# Mutating a nanobody against a DUF2845 protein

The target is a DUF2845 domain-containing protein from Xanthomonadales.

Target sequence: MIRILPILLLTSLAMTANAQDPAAADTFEREALKALKAAHAAKKSVVIHIGGQTVAGGIKAIGPDSIIISNREHATIIVRRERIDAIEAD

Starting nanobody, numbered sequentially: QVQLVESGGGLVQPRGSLRLSCAASGFIPNIVSMSWYRQAPGKEREMVSTIYVFSGSTNYSDSVKGRFTISRDNAKNTVYLHMNSLKPEDTAVYYCNAKLEGTSPWGQGTQVTVSS

Co-folded model of the target and the binder:
Amino acid sequence: MIRILPILLLTSLAMTANAQDPAAADTFEREALKALKAAHAAKKSVVIHIGGQTVAGGIKAIGPDSIIISNREHATIIVRRERIDAIEAD
Amino acid sequence: QVQLVESGGGLVQPRGSLRLSCAASGFIPNIVSMSWYRQAPGKEREMVSTIYVFSGSTNYSDSVKGRFTISRDNAKNTVYLHMNSLKPEDTAVYYCNAKLEGTSPWGQGTQVTVSS
């Protein structure tokens, strides 16, 4: 009854899984730019959540660090990408 | 297809500094993150640092916090690793990795050797 034990691999996998798949952060990083680009191309409005507040409007530009949103109240709203908590897009 | 090319490795004295570069070329779809890993002889490949493309958030292994800085050139698909206060235990082949949808290409690596 001799088994080569994979028990040591389970410990390594647990640490690797946590490092490789940070759940919400990885999903946000993957999907945010796609959603903004799609809404921009379709000329559709988005709702951006920042620190418990929301900003709604059409996307004028998607820059490397910021996005520019326009709505009826403000022609230019500059949003830092690092501060975005959530994006609502259709 | 994305190709990653690392550069900037070499021989350096302890407490010295190096800057590694990783340039992404080819068809470059939505890159989620770019990372540096390293592998010393006889050891497993380990994460060193990651930068997330959308938010700009960074992450570091405990062994390099405060000594290494990852950064990205927003106008180019290039990521840097600024390595300061280098120690002999930092000797390794350093690999660049990009996380995309559906694939996670690696560079061929660049050797960093810190003399003892």

All structures and binding outcomes here are computed predictions rather than measurements.

## Valine in place of Lys99

The binder's Lys99, in CDR3, forms a salt bridge with target Asp26. How does valine here stack up against the starting design?

Result: Behind it in predicted binding. No reliable pose emerges, perhaps because valine cannot pair with the aspartate's charge. Lys99 stays.

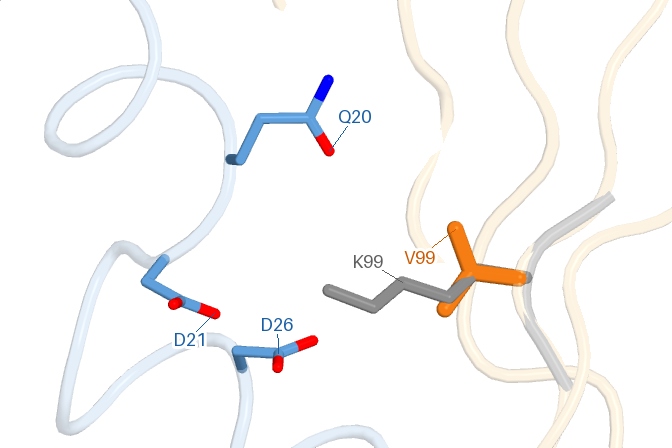
Valine (orange) in place of Lys99 (gray), overlaid on the earlier pose near target Gln20, Asp21 and Asp26 (blue). The close-ups each come from a single predicted structure, whose polar contacts are dashed; the discussion ignores those that don't recur across predictions.

## Tryptophan in place of Val53, tyrosine in place of Phe54

Both CDR2 residues make backbone hydrogen bonds to target Arg81, and Phe54 nestles against the target's hydrophobic Phe28, Ala32, Leu33, Leu36 and Ile84. Is binding better after these mutations?

Result: No, it is predicted to be worse, with an uncertain pose. Either larger side chain might crowd the site, and both are dropped.

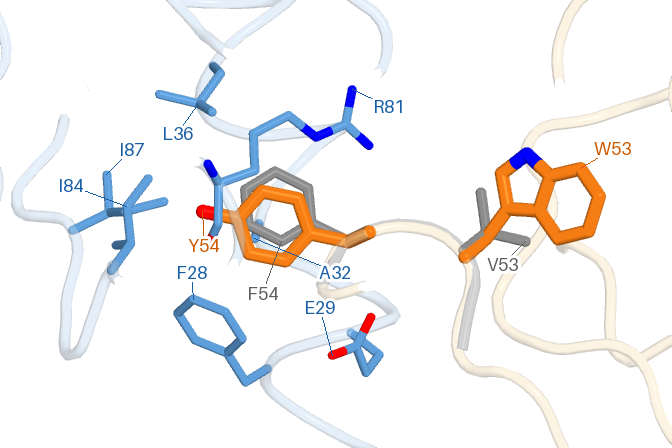
Binder Trp53 and Tyr54, overlaid on the earlier pose near target Phe28, Leu36 and Arg81.

## Tryptophan in place of Val32

Val32, in CDR1, rests against target Glu29 and Arg30. Does tryptophan make the binder stick better?

Result: Yes, predicted binding improves. Trp32 keeps those contacts and adds a hydrogen bond to target Asp26. Its broad ring probably covers more of the helix. This becomes the running best.

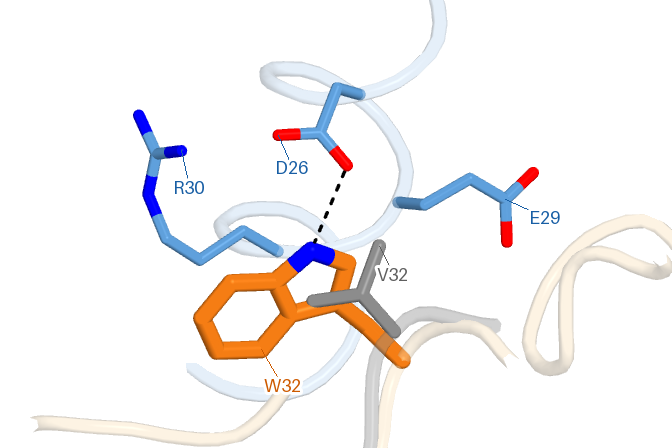
Tryptophan in place of Val32, beside target Asp26, Glu29 and Arg30.

## Serine in place of Pro29, arginine in place of Ser33

In CDR1, Pro29 has no consistent partner and Ser33 only grazes target Asp26. With just these mutations, would binding stay the same?

Result: No, it is predicted to increase, and both carry forward. Arg33 forms a salt bridge with Asp26, while Ser29 stays unengaged and contacts elsewhere with target Lys37 and Pro64 disappear. The charge pair is the likeliest cause, though it is not isolated.

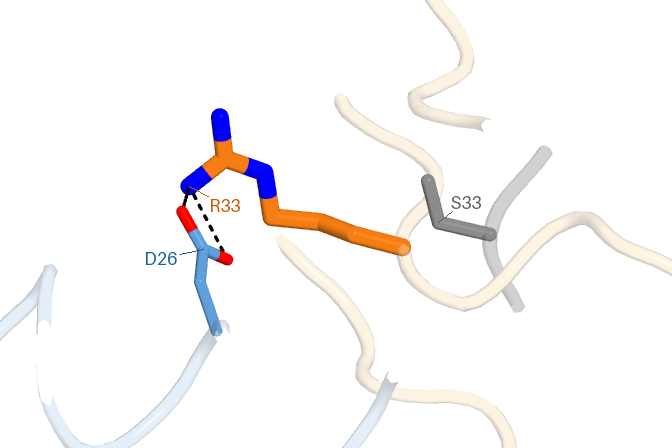
Arginine in place of Ser33, beside target Asp26.

## Tyrosine in place of Trp32, lysine in place of Ser55

The binder's Trp32 covers target Asp26, Glu29 and Arg30, while Ser55, in CDR2, hydrogen-bonds to Glu29. What do these mutations mean for binding?

Result: Enhanced binding is predicted, and both are kept. Tyr32 preserves the packing but loses the Asp26 hydrogen bond. Lys55 lies against target Phe28, Glu29 and Glu82 and hydrogen-bonds to the backbone of Glu82 and Ile84, while binder Glu101 gains contact with Arg30. Lysine's reach may explain the gain, but either mutation could contribute.

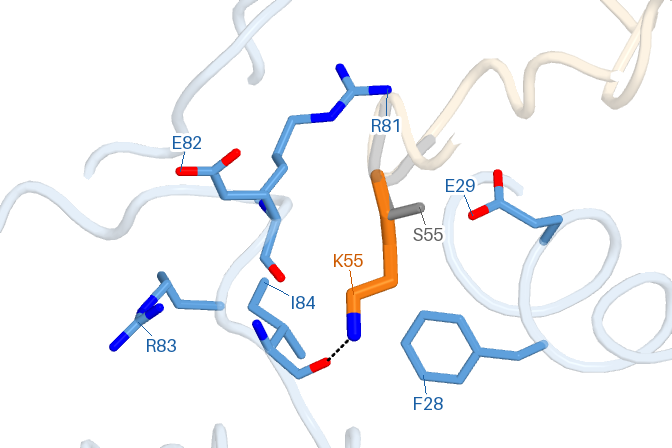
Lysine in place of Ser55, among target Phe28, Glu29, Glu82 and Ile84.

## Aspartate in place of Asn30, leucine in place of Glu101

Asn30, in CDR1, makes no lasting contact. Glu101, in CDR3, leans on target Arg30 and forms a salt bridge with Lys34. What should happen to target engagement?

Result: It is predicted to be far weaker, so neither is kept. Asp30 pairs with target Lys37, and Leu101 meets Leu33, Lys34 and Lys37. However, the Lys34 bridge vanishes, the pose shifts, and binder Tyr32 and Phe54 lose contacts, which probably outweighs the additions.

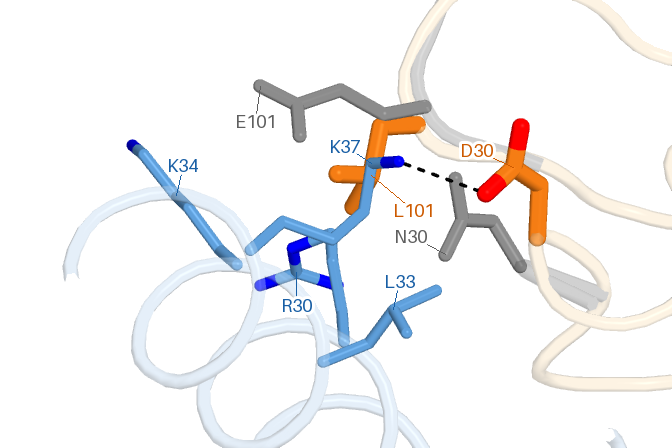
Binder Asp30 and Leu101 near target Lys34 and Lys37, with the old binder overlaid on the new pose.

## Aspartate in place of Asn30

This candidate changes only the binder's unengaged Asn30. How does it compare with the running best?

Result: Roughly level in predicted binding, so Asn30 stays. Aspartate merely brushes target Lys37. This points to Leu101, alone or in combination, as the previous candidate's problem.

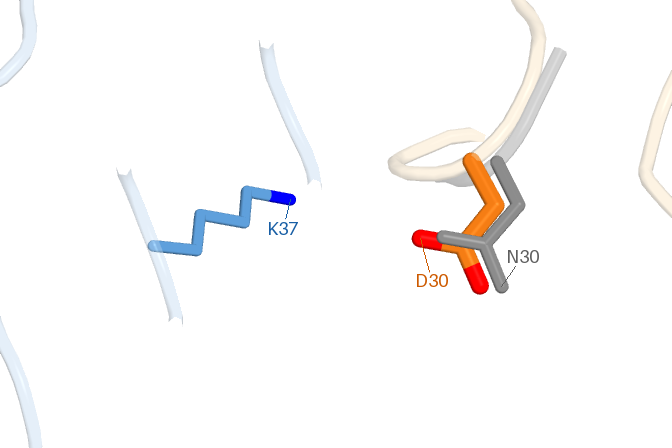
Aspartate in place of Asn30, near target Lys37.

## Phenylalanine in place of Lys55

The binder's Lys55 reaches the target backbone at Glu82 and Ile84. Is binding better with phenylalanine, or not?

Result: It is predicted to be far worse, with no dependable pose. Lys55 stays. A rigid, uncharged ring presumably cannot replace a flexible hydrogen-bond donor in these acidic surroundings.

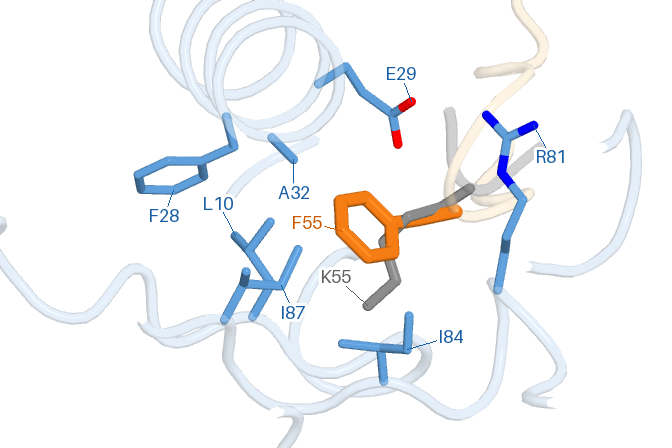
Phenylalanine in place of Lys55, near target Phe28, Glu29 and Ile84.

## Threonine in place of Tyr32

The binder's Tyr32 spans target Asp26, Glu29 and Arg30. Does threonine give a better grip?

Result: No, predicted binding is much worse, and Tyr32 stays. Threonine still touches Glu29 and Arg30 and even hydrogen-bonds to Asp26, suggesting that aromatic bulk matters more than that bond. Elsewhere, binder Asn74 gains a hydrogen bond to target Asp65, but Glu101 loses its bridge to target Lys34.

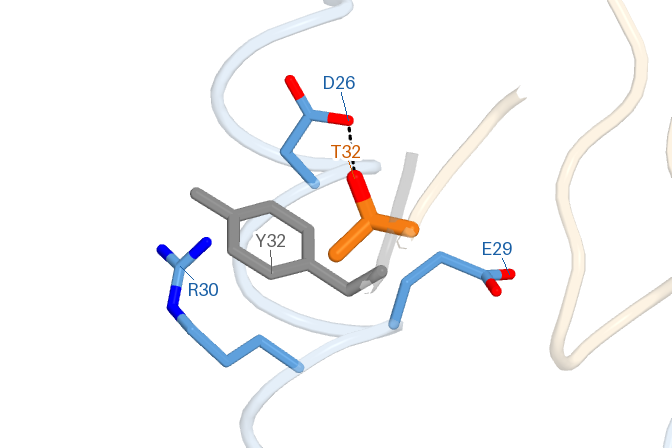
Threonine in place of Tyr32, beside target Asp26, Glu29 and Arg30.

## Threonine in place of Ile28, leucine in place of Glu101

Ile28, in CDR1, has no regular partner, whereas the binder's Glu101 engages target Arg30 and Lys34. Would binding hold steady with these mutations?

Result: No, it is predicted to fall sharply, leaving the pose unresolved. Both are dropped. The missing salt bridge is again a suspect, although Thr28 may share the blame.

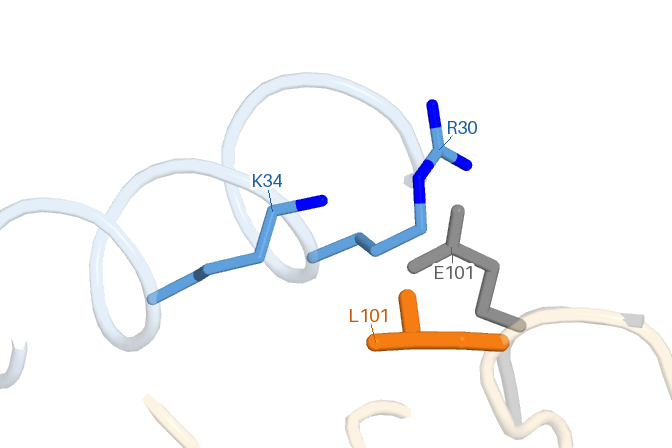
Leucine in place of Glu101, overlaid on the earlier pose near target Arg30 and Lys34.

## Serine in place of Thr50

Thr50, in CDR2, just skims target Pro22. What is the consequence of trimming it to serine?

Result: Predicted binding is essentially unaltered. Serine makes no consistent contact, so that light touch probably contributes little. Thr50 stays.

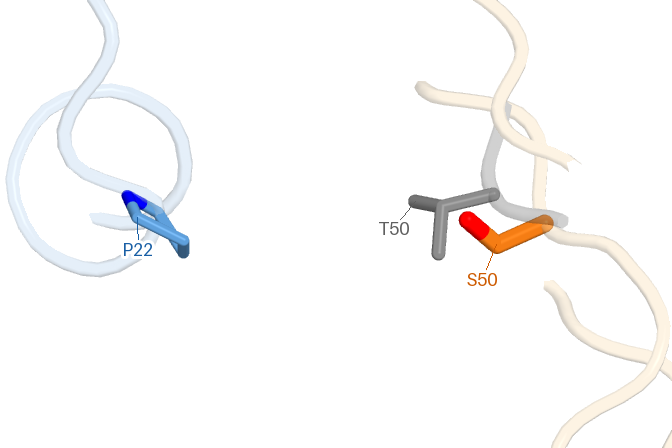
Serine in place of Thr50, near target Pro22.

## Aspartate in place of Tyr32, tyrosine in place of Phe54

The binder's Tyr32 lies against target Asp26, Glu29 and Arg30, and its Phe54 occupies the hydrophobic patch. How should engagement respond?

Result: Much weaker engagement is expected, and neither mutation is kept. Without a trustworthy pose, contacts cannot say why. Aspartate may repel its acidic neighbors, and tyrosine's hydroxyl may suit the patch poorly.

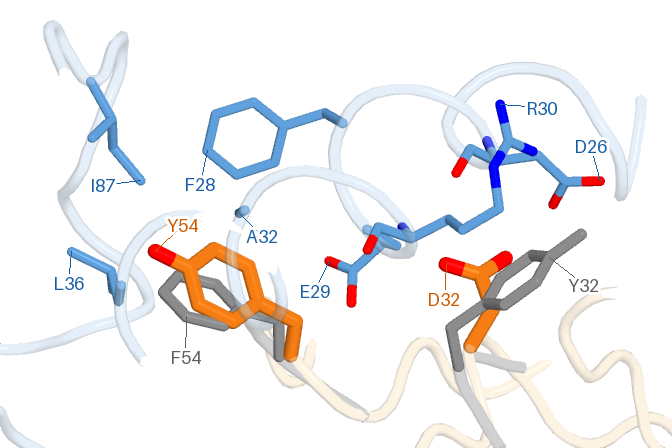
Binder Asp32 and Tyr54, overlaid on the earlier pose near target Asp26, Phe28 and Glu29.

## Leucine in place of Lys55, proline in place of Glu101

The binder's Lys55 hydrogen-bonds to the target backbone, and its Glu101 pairs with target Lys34. Where does this candidate stand against the running best?

Result: Far behind in predicted binding, with no clear pose, so it is discarded. Losing either charged group could be responsible, and proline might also distort CDR3.

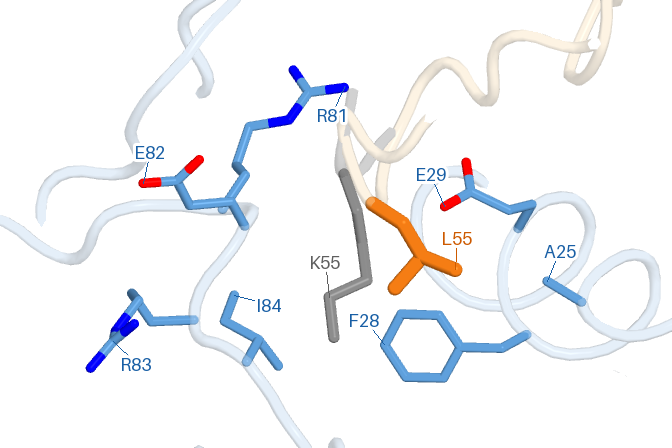
Leucine in place of Lys55, overlaid on the earlier pose near target Glu29, Glu82 and Ile84.

## Histidine in place of Arg33, tyrosine in place of Phe54

The binder's Arg33 pairs with target Asp26 and hydrogen-bonds to the backbone of Pro22, while binder Phe54 sits on the hydrophobic patch. Do these mutations improve binding?

Result: No, predicted binding is far worse, and both are dropped. His33 offers Asp26 only a hydrogen bond. Tyr54 still meets the patch, but the pose shifts and binder Tyr32, Lys55 and Glu101 lose some packing. The lost salt bridge and the added hydroxyl could each contribute.

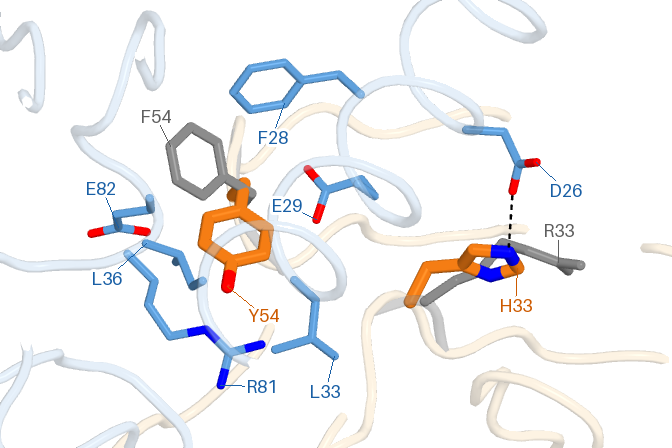
Binder His33 and Tyr54 near target Asp26, Phe28 and Arg81, with the old binder overlaid on the new pose.

## Tryptophan in place of Phe54, arginine in place of Lys55

These CDR2 neighbors both contact target Phe28, Glu29 and Ile84. Would binding remain the same with larger side chains of similar chemistry?

Result: No, a steep decrease is predicted, and no convincing pose appears. Space may be tight, though the two effects cannot be separated. The running best stands.

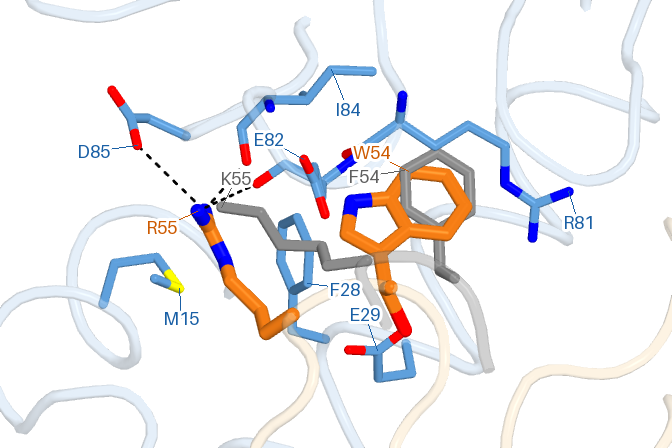
Binder Trp54 and Arg55, near target Phe28, Glu29, Glu82 and Ile84.

## Tyrosine in place of Phe54

The binder's Phe54 touches target Phe28, Ala32, Leu33, Leu36, Arg81 and Ile84. What does adding just a hydroxyl do?

Result: Greatly reduced binding is predicted, with an unsettled pose, so Phe54 stays. The patch probably cannot take the polar group without a burial penalty or a shift. This mutation could by itself account for the earlier losses involving Tyr54.

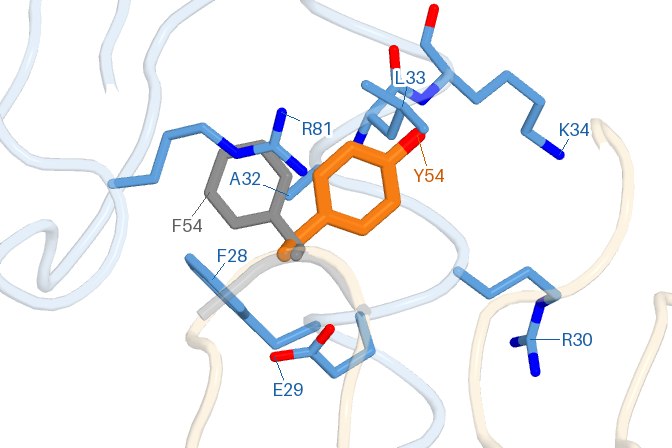
Tyrosine in place of Phe54, overlaid on the earlier pose near target Phe28, Ala32, Leu33 and Arg81.

## What this target wants

The best design is the fifth candidate, carrying Ser29, Tyr32, Arg33 and Lys55. It is predicted to bind far better than the start, with moderate confidence in its modelled interface.

Final sequence: QVQLVESGGGLVQPRGSLRLSCAASGFISNIYRMSWYRQAPGKEREMVSTIYVFKGSTNYSDSVKGRFTISRDNAKNTVYLHMNSLKPEDTAVYYCNAKLEGTSPWGQGTQVTVSS

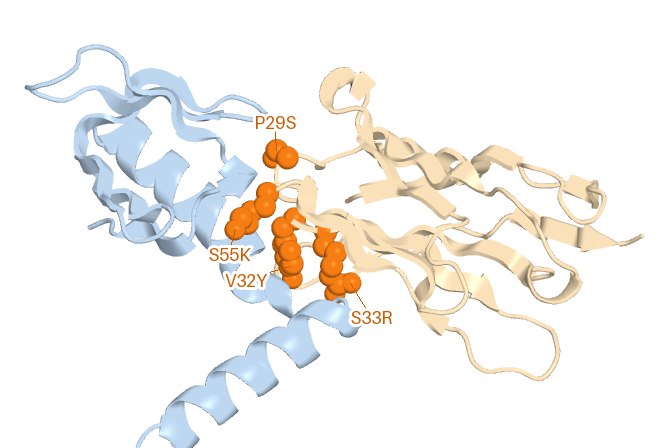
The final complex, with the target pale blue, the binder pale orange and mutated side chains as orange spheres.

The predictions favor phenylalanine at binder position 54, set against the target's hydrophobic patch. Beside it, binder Tyr52 contacts target Pro22, Ala25 and Glu29, and binder Val53 makes backbone hydrogen bonds to target Glu29 and Arg81. Position 32 does best with an aromatic ring lying across the target's Asp26, Glu29 and Arg30.

Around that core, the predictions favor charged side chains: Arg33 for target Asp26, Lys55 for the target backbone at Glu82 and Ile84, and Glu101 for target Lys34. Binder Lys99 also looks worth keeping, although its salt bridge is seen in the starting design rather than the final one.

They argue against tyrosine at 54, threonine at 32, hydrophobic residues at 55, and enlarging position 54 together with a neighbor. Removing the charge at 101 also looks costly, though that evidence comes only from paired mutations.